Researcher: The target is large ribosomal subunit protein uL18 from Staphylothermus marinus, and the site is a mostly helical surface bordered by loops.

Target sequence: MARGPRYKVPKRRRREGKTNYYKRYKMVLSGHPRFVVRKTLKHIIVQIVTAKPEGDITIAAAHSRELYKKYGWMGGLGNTPAAYLTGLLAALRGLKAGIKYAVPDIGLHVPTRGAKVFAAIKAANDVGLKVPVGEEVVPSDDRIRGEHIASWAKMLQEASPEAYERFFSKYISRGFDPTQLPTHFEEVKNRILEEYKDVLGE

Starting 72-residue minibinder: QSLTPEEIRELAEEGAKKRGVDLETLPRLALAMLIFFKEFFPGEFDYEEFIQLIKDGDMEALEDFMNRYFNF

Backbone model:
Amino acid sequence: MARGPRYKVPKRRRREGKTNYYKRYKMVLSGHPRFVVRKTLKHIIVQIVTAKPEGDITIAAAHSRELYKKYGWMGGLGNTPAAYLTGLLAALRGLKAGIKYAVPDIGLHVPTRGAKVFAAIKAANDVGLKVPVGEEVVPSDDRIRGEHIASWAKMLQEASPEAYERFFSKYISRGFDPTQLPTHFEEVKNRILEEYKDVLGE
Amino acid sequence: QSLTPEEIRELAEEGAKKRGVDLETLPRLALAMLIFFKEFFPGEFDYEEFIQLIKDGDMEALEDFMNRYFNF
């Protein structure tokens, strides 16, 4: 057999210049699961997948909407703290399924330094699911905890109460004080860790 | 070379006069933004665009500039 059928599947994608086939092919050959981080307009989605020639199989996943629905998260669902917490959930679920190592998959191009997708990857490493990442691209711990959001809330209350109401209107409507976001981040993080303590402790 | 906080304040006062907006709010906002970006986004924001928006006195554009750097 000169060439396997999988080499020529899917001809339409190849002819149309869809560019992920070579990268996907290399990932299948590596045999490692992928730690997939994607952001939508309002949310963060993290998946741990095993690549197979016929397609991906999802081993574990988390959606930032779960932070609100299951863990009482009062912050934004598409910010850096939410990316960390969603990555944490996915990583703990991956560890529960026996995954100890995954290759990062954040898209075709390296995003800018400090991008929120790297916060999700840091969360995996923090709980012992190894996902290689350069330290220089990971957001600071302050931005992960939401200290920048809390500090902006404090400064803006002084500088322009009208602008404060515009920037934090969703927090105000929920009755949540954005200056408390770092404390709240730790509370929600601890709820997640407590739910999965048997994975970490055992 | 970056401007001093006092130079930023003076530019913001000039921008506010030009635009016909509150002469105290824009300088306070601009200084707060400068402190914020230097602390949490050092080397990660478009300083020249920031300065130009201050000169224009455009409060809405400055708020849009803030929103580009993070989701609240």

Modeller: All structures and outcomes here are computed predictions, not measurements. The binder's second and fourth helices and adjoining loops meet target H148, W152 and F167, flanked by target R143 and R166. Each trial is compared with the baseline, the best design so far.

Researcher: Is F40->Y with F41->Y predicted to strengthen or weaken binding?

Modeller: To weaken it slightly. Both rings keep most of their partners, but position 40 loses target D142, and binder F70 and F72 lose target I149. Neither added hydroxyl can be blamed individually.

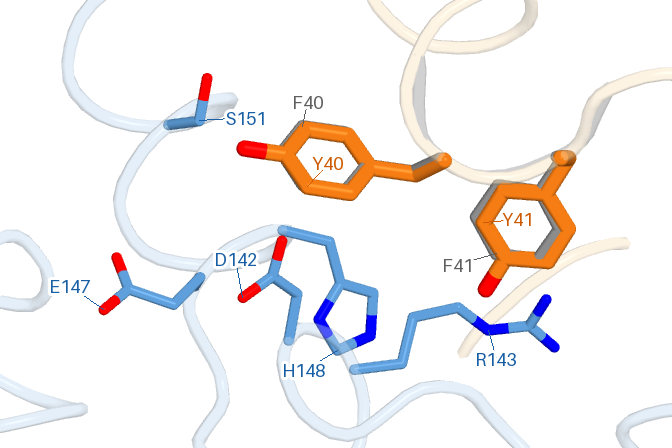
F40->Y and F41->Y beside target R143 and H148, with old side chains gray, new ones orange and target residues blue. The close-ups each come from a single predicted structure, whose polar contacts are dashed; the description keeps to bonds found in a majority of the models.

Researcher: Should F72->V go into affinity maturation?

Modeller: It is optional; predicted binding is about the same. The smaller terminal residue gives up target I149, W152 and F167, but packs against target Y171 and adds a backbone hydrogen bond to target G76, which may compensate. The baseline keeps F72.

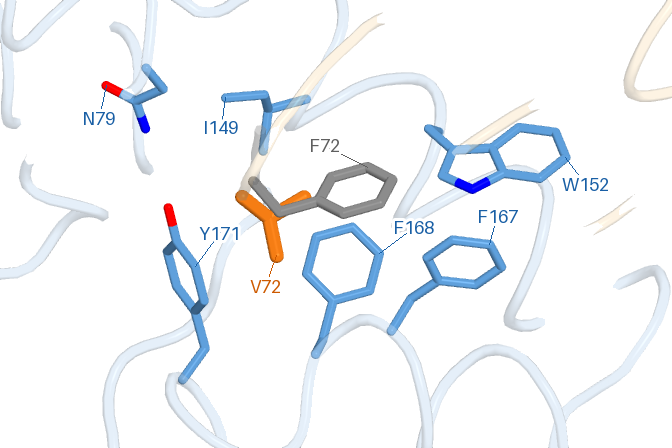
F72->V near target I149, W152, F167, F168 and Y171.

Researcher: Does M66->Y improve affinity?

Modeller: No, predicted affinity drops sharply. This fourth-helix position still touches target W152 and F167, but binder N67, F70 and N71 each lose a contact. The rigid ring may crowd a space that suits flexible methionine.

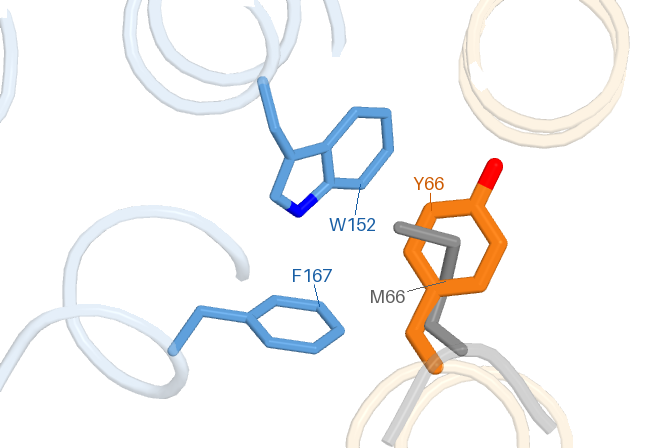
M66->Y beside target W152 and F167.

Researcher: Does binding rise after E44->R?

Modeller: No, it stays about flat in the prediction. The loop's salt bridge with target R143 becomes a pairing of like charges, perhaps offset by arginine's new packing and hydrogen bond to the backbone of target R113. E44 stays.

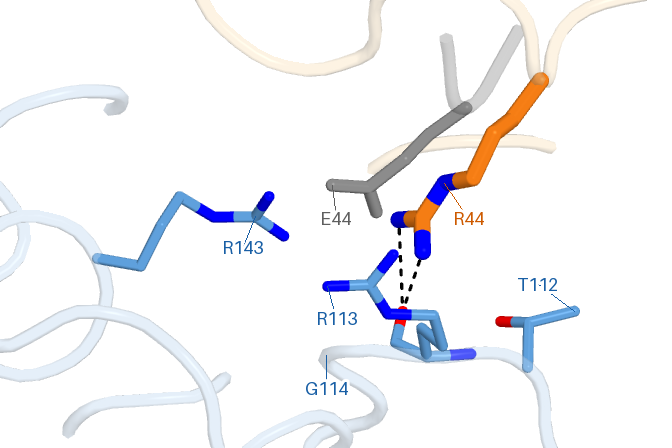
E44->R near target R113 and R143.

Researcher: Would N67->E with F70->L compromise the binder's hold?

Modeller: Yes, the modelled hold loosens. Position 67 still meets target F167, while leucine exchanges target H148 for W152. Binder A32, F36 and M66 also lose contacts, but the two fourth-helix substitutions cannot be judged separately.

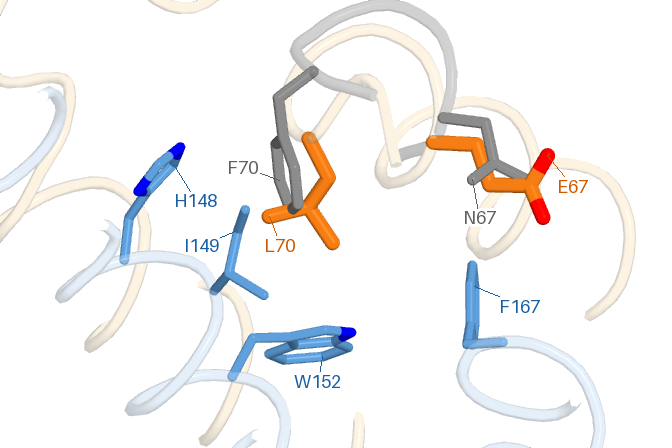
N67->E and F70->L with target H148, I149, W152 and F167.

Researcher: Is F41->Q expected to strengthen or weaken binding?

Modeller: It is expected to weaken it greatly. The loop phenylalanine lies against target R143 and H148, whereas glutamine finds no lasting partner. Binder F40 and E44 also lose their bonds to that arginine, suggesting the ring organizes this patch.

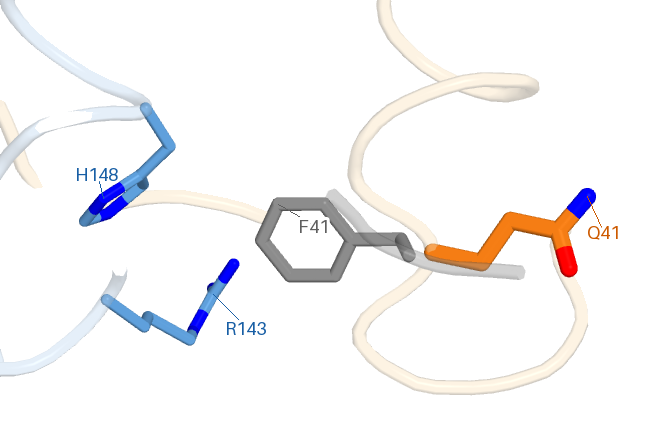
F41->Q beside target R143 and H148.

Researcher: Does F70->Y belong in affinity maturation?

Modeller: No, it is predicted to undermine binding. Tyrosine retains target H148 and I149 and adds a hydrogen bond to the histidine, but binder F40 loses its backbone bond to target R143. Accommodating the hydroxyl may displace neighbours.

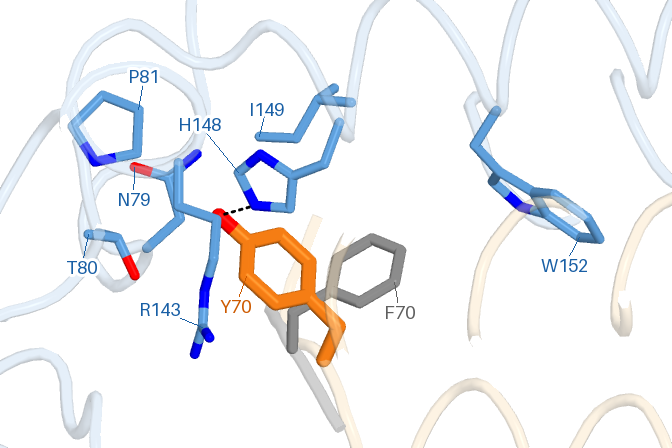
F70->Y near target R143, H148 and I149.

Researcher: Tell me whether F40->S improves affinity.

Modeller: No, computed affinity falls steeply. The second-helix ring spans target D142, E147, H148 and S151, while serine only grazes target R143. Binder F41 and E44 lose their contacts too, so bulk here probably supports the adjoining loop.

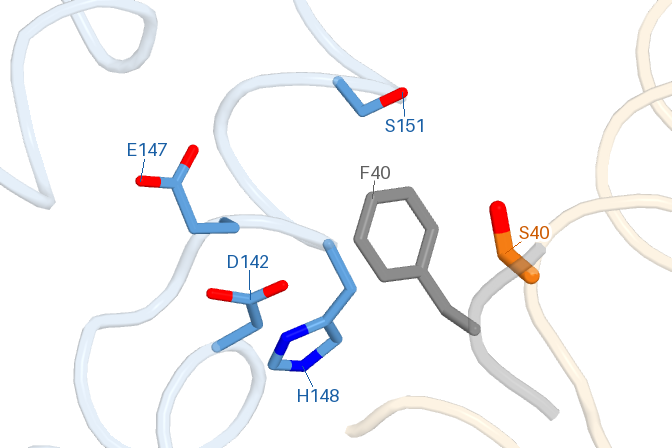
F40->S with target D142, E147, H148 and S151.

Researcher: Determine whether binding rises after N71->I.

Modeller: No, predicted binding falls. Asparagine rests against target N79, whereas isoleucine only brushes the target's surface, and binder F70 loses target H148 and I149. A branched, nonpolar residue may fit this polar edge poorly.

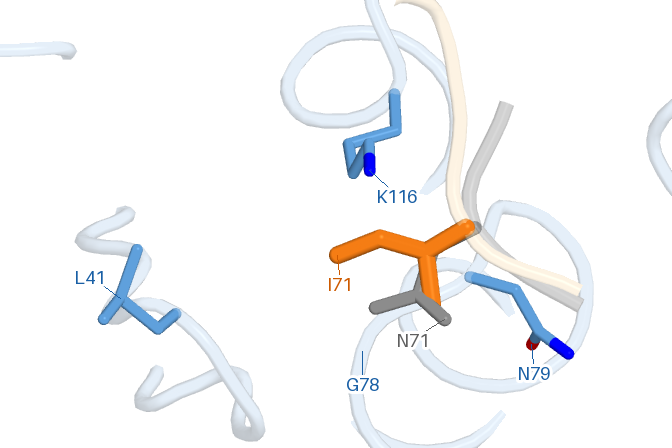
N71->I among target L41, G78, N79 and K116.

Researcher: Would F40->H loosen the hold?

Modeller: Yes, according to the prediction. Histidine hydrogen-bonds to target S151 but loses target D142 and E147. The new bond apparently cannot replace the larger ring's coverage.

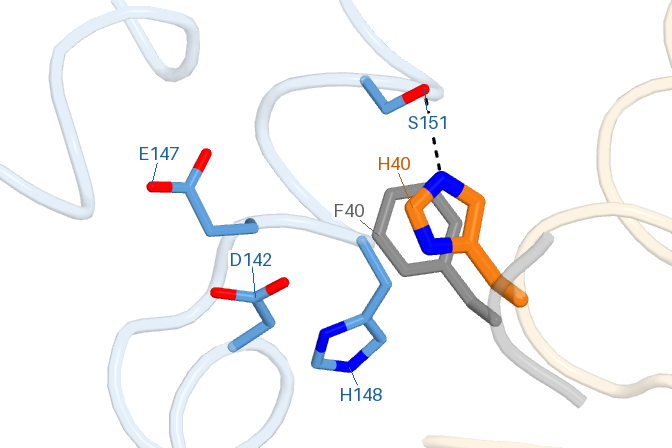
F40->H with target D142, E147, H148 and S151.

Researcher: Does M33->S strengthen or weaken predicted binding?

Modeller: It is predicted to weaken it. Methionine reaches from the second helix to target W152, which serine scarcely touches, and binder A32 loses that tryptophan too. Its broad ring probably needs nonpolar cover.

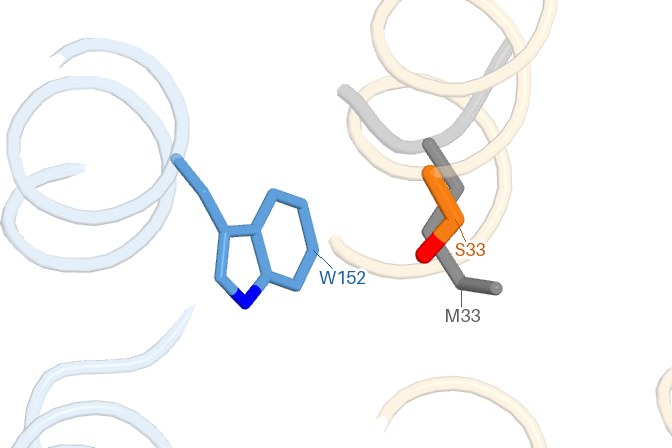
M33->S beside target W152.

Researcher: Should E63->A go forward?

Modeller: No, it slightly undermines modelled binding. Alanine on the fourth helix gives up a salt bridge with target R166 and packing against target F167, suggesting a modest contribution from glutamate's charge and length.

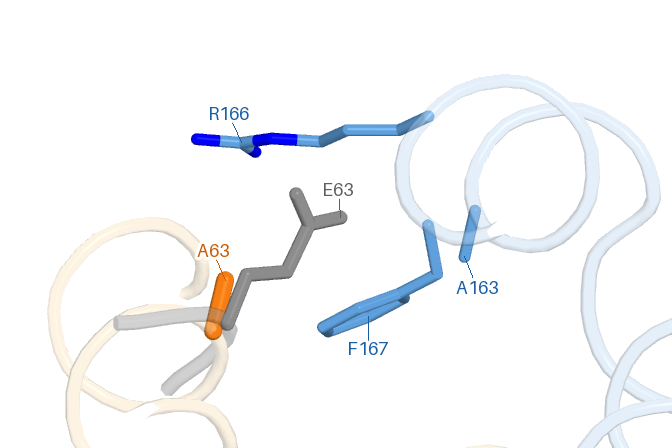
E63->A near target A163, R166 and F167.

Researcher: Does affinity improve with L29->I?

Modeller: Yes, predicted affinity improves, and I29 enters the baseline. Leucine packs against target W152, yet isoleucine only skims target W152 and L156, so its own contacts don't explain the gain. Branching nearer the backbone may reseat the second helix: binder F36 trades target H148 for S151, and binder F40 gains packing against target R143.

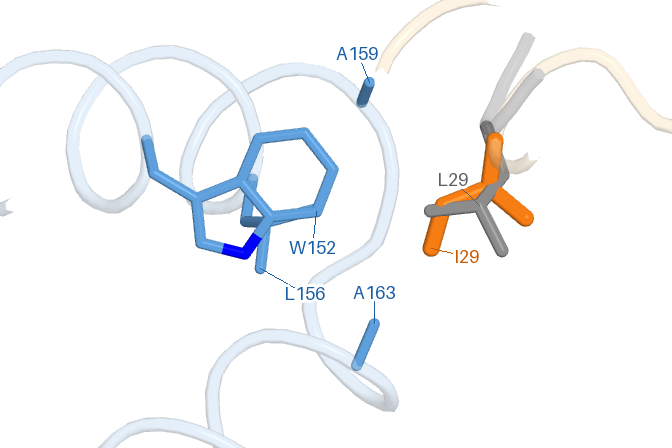
L29->I near target W152 and L156.

Researcher: Does binding rise after F40->Y with F70->L?

Modeller: Yes, slightly in the prediction, and both are kept. Tyrosine loses packing against target R143 but preserves the backbone bond to it and still covers target E147, H148 and S151. Leucine keeps target H148 and adds W152. Each appeared earlier in an unfavorable pair, so context may matter, and neither earns the credit alone.

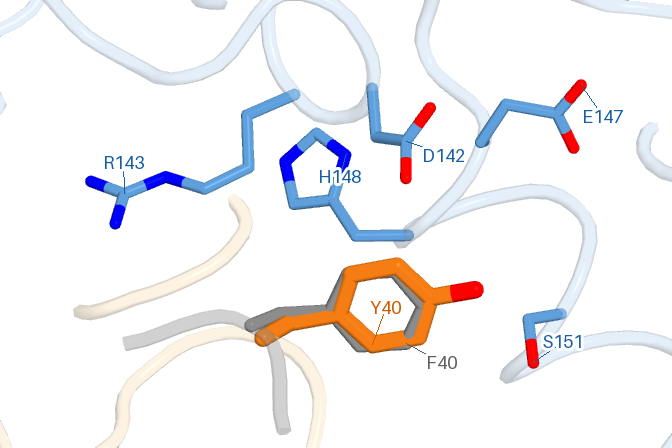
F40->Y with target D142, R143, E147, H148 and S151.

Researcher: Would E60->D compromise the hold?

Modeller: Unlikely; the modelled hold tightens slightly, and D60 joins the baseline. Glutamate has no stable target partner, while aspartate forms a salt bridge with target R166. The shorter side chain seems to place its charge better from the fourth helix.

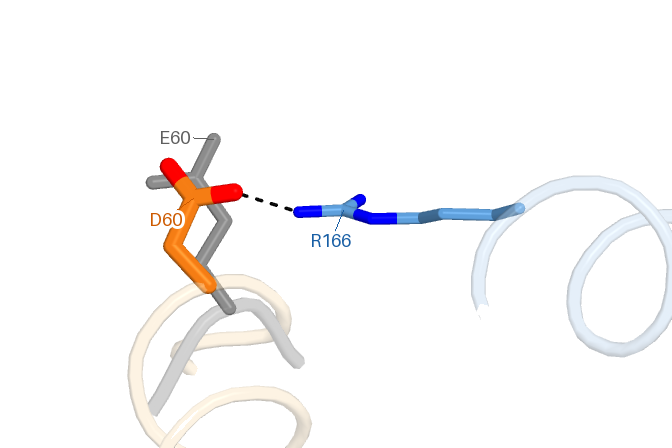
E60->D beside target R166.

Researcher: On this baseline, is F72->V predicted to strengthen or weaken binding?

Modeller: To strengthen it, so V72 is kept. It loses target W152 and a backbone bond to target N79, but retains target F167 and F168 and adds packing against I149 and Y171. Binder N67 and L70 also gain target F167. Since this substitution was neutral earlier, valine may fit better among the altered neighbours.

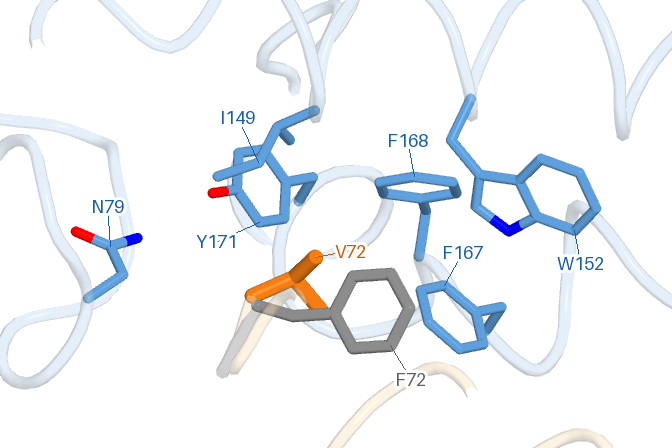
F72->V near target I149, W152, F167, F168 and Y171.

Researcher: Which design is best overall?

Modeller: The one carrying L29->I, F40->Y, E60->D, F70->L and F72->V. Its predicted binding is far better than the start's, and its interface is modelled with confidence.

Final sequence: QSLTPEEIRELAEEGAKKRGVDLETLPRIALAMLIFFKEYFPGEFDYEEFIQLIKDGDMDALEDFMNRYLNV

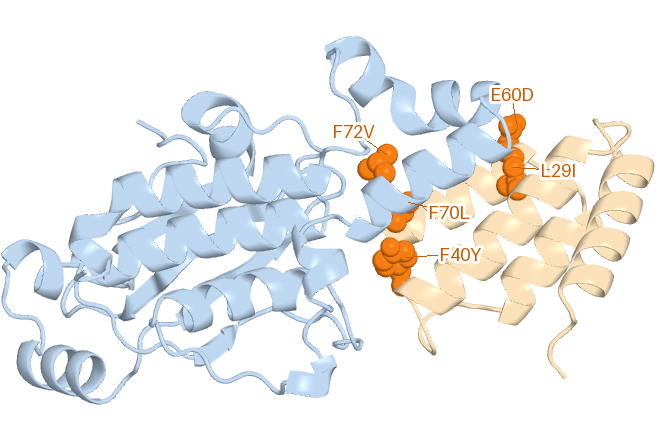
The final complex, with the target pale blue, the binder pale orange and side chains that differ from the start as orange spheres.

Researcher: What does this target want from a binder?

Modeller: The predictions favor large aromatic rings at binder positions 40 and 41, against the target's R143 and H148 patch, and nonpolar cover for target W152 from binder M33, F36 and a flexible M66. They favor isoleucine at binder position 29, acidic residues at 60 and 63 facing target R166, and asparagine at 71. Compact nonpolar residues at binder positions 70 and 72 suit the final combination.

They disfavor serine at binder positions 33 and 40, histidine at 40, glutamine at 41, tyrosine at 66 or 70, and isoleucine at 71. An added hydrogen bond appears to be a poor trade when the surrounding packing suffers.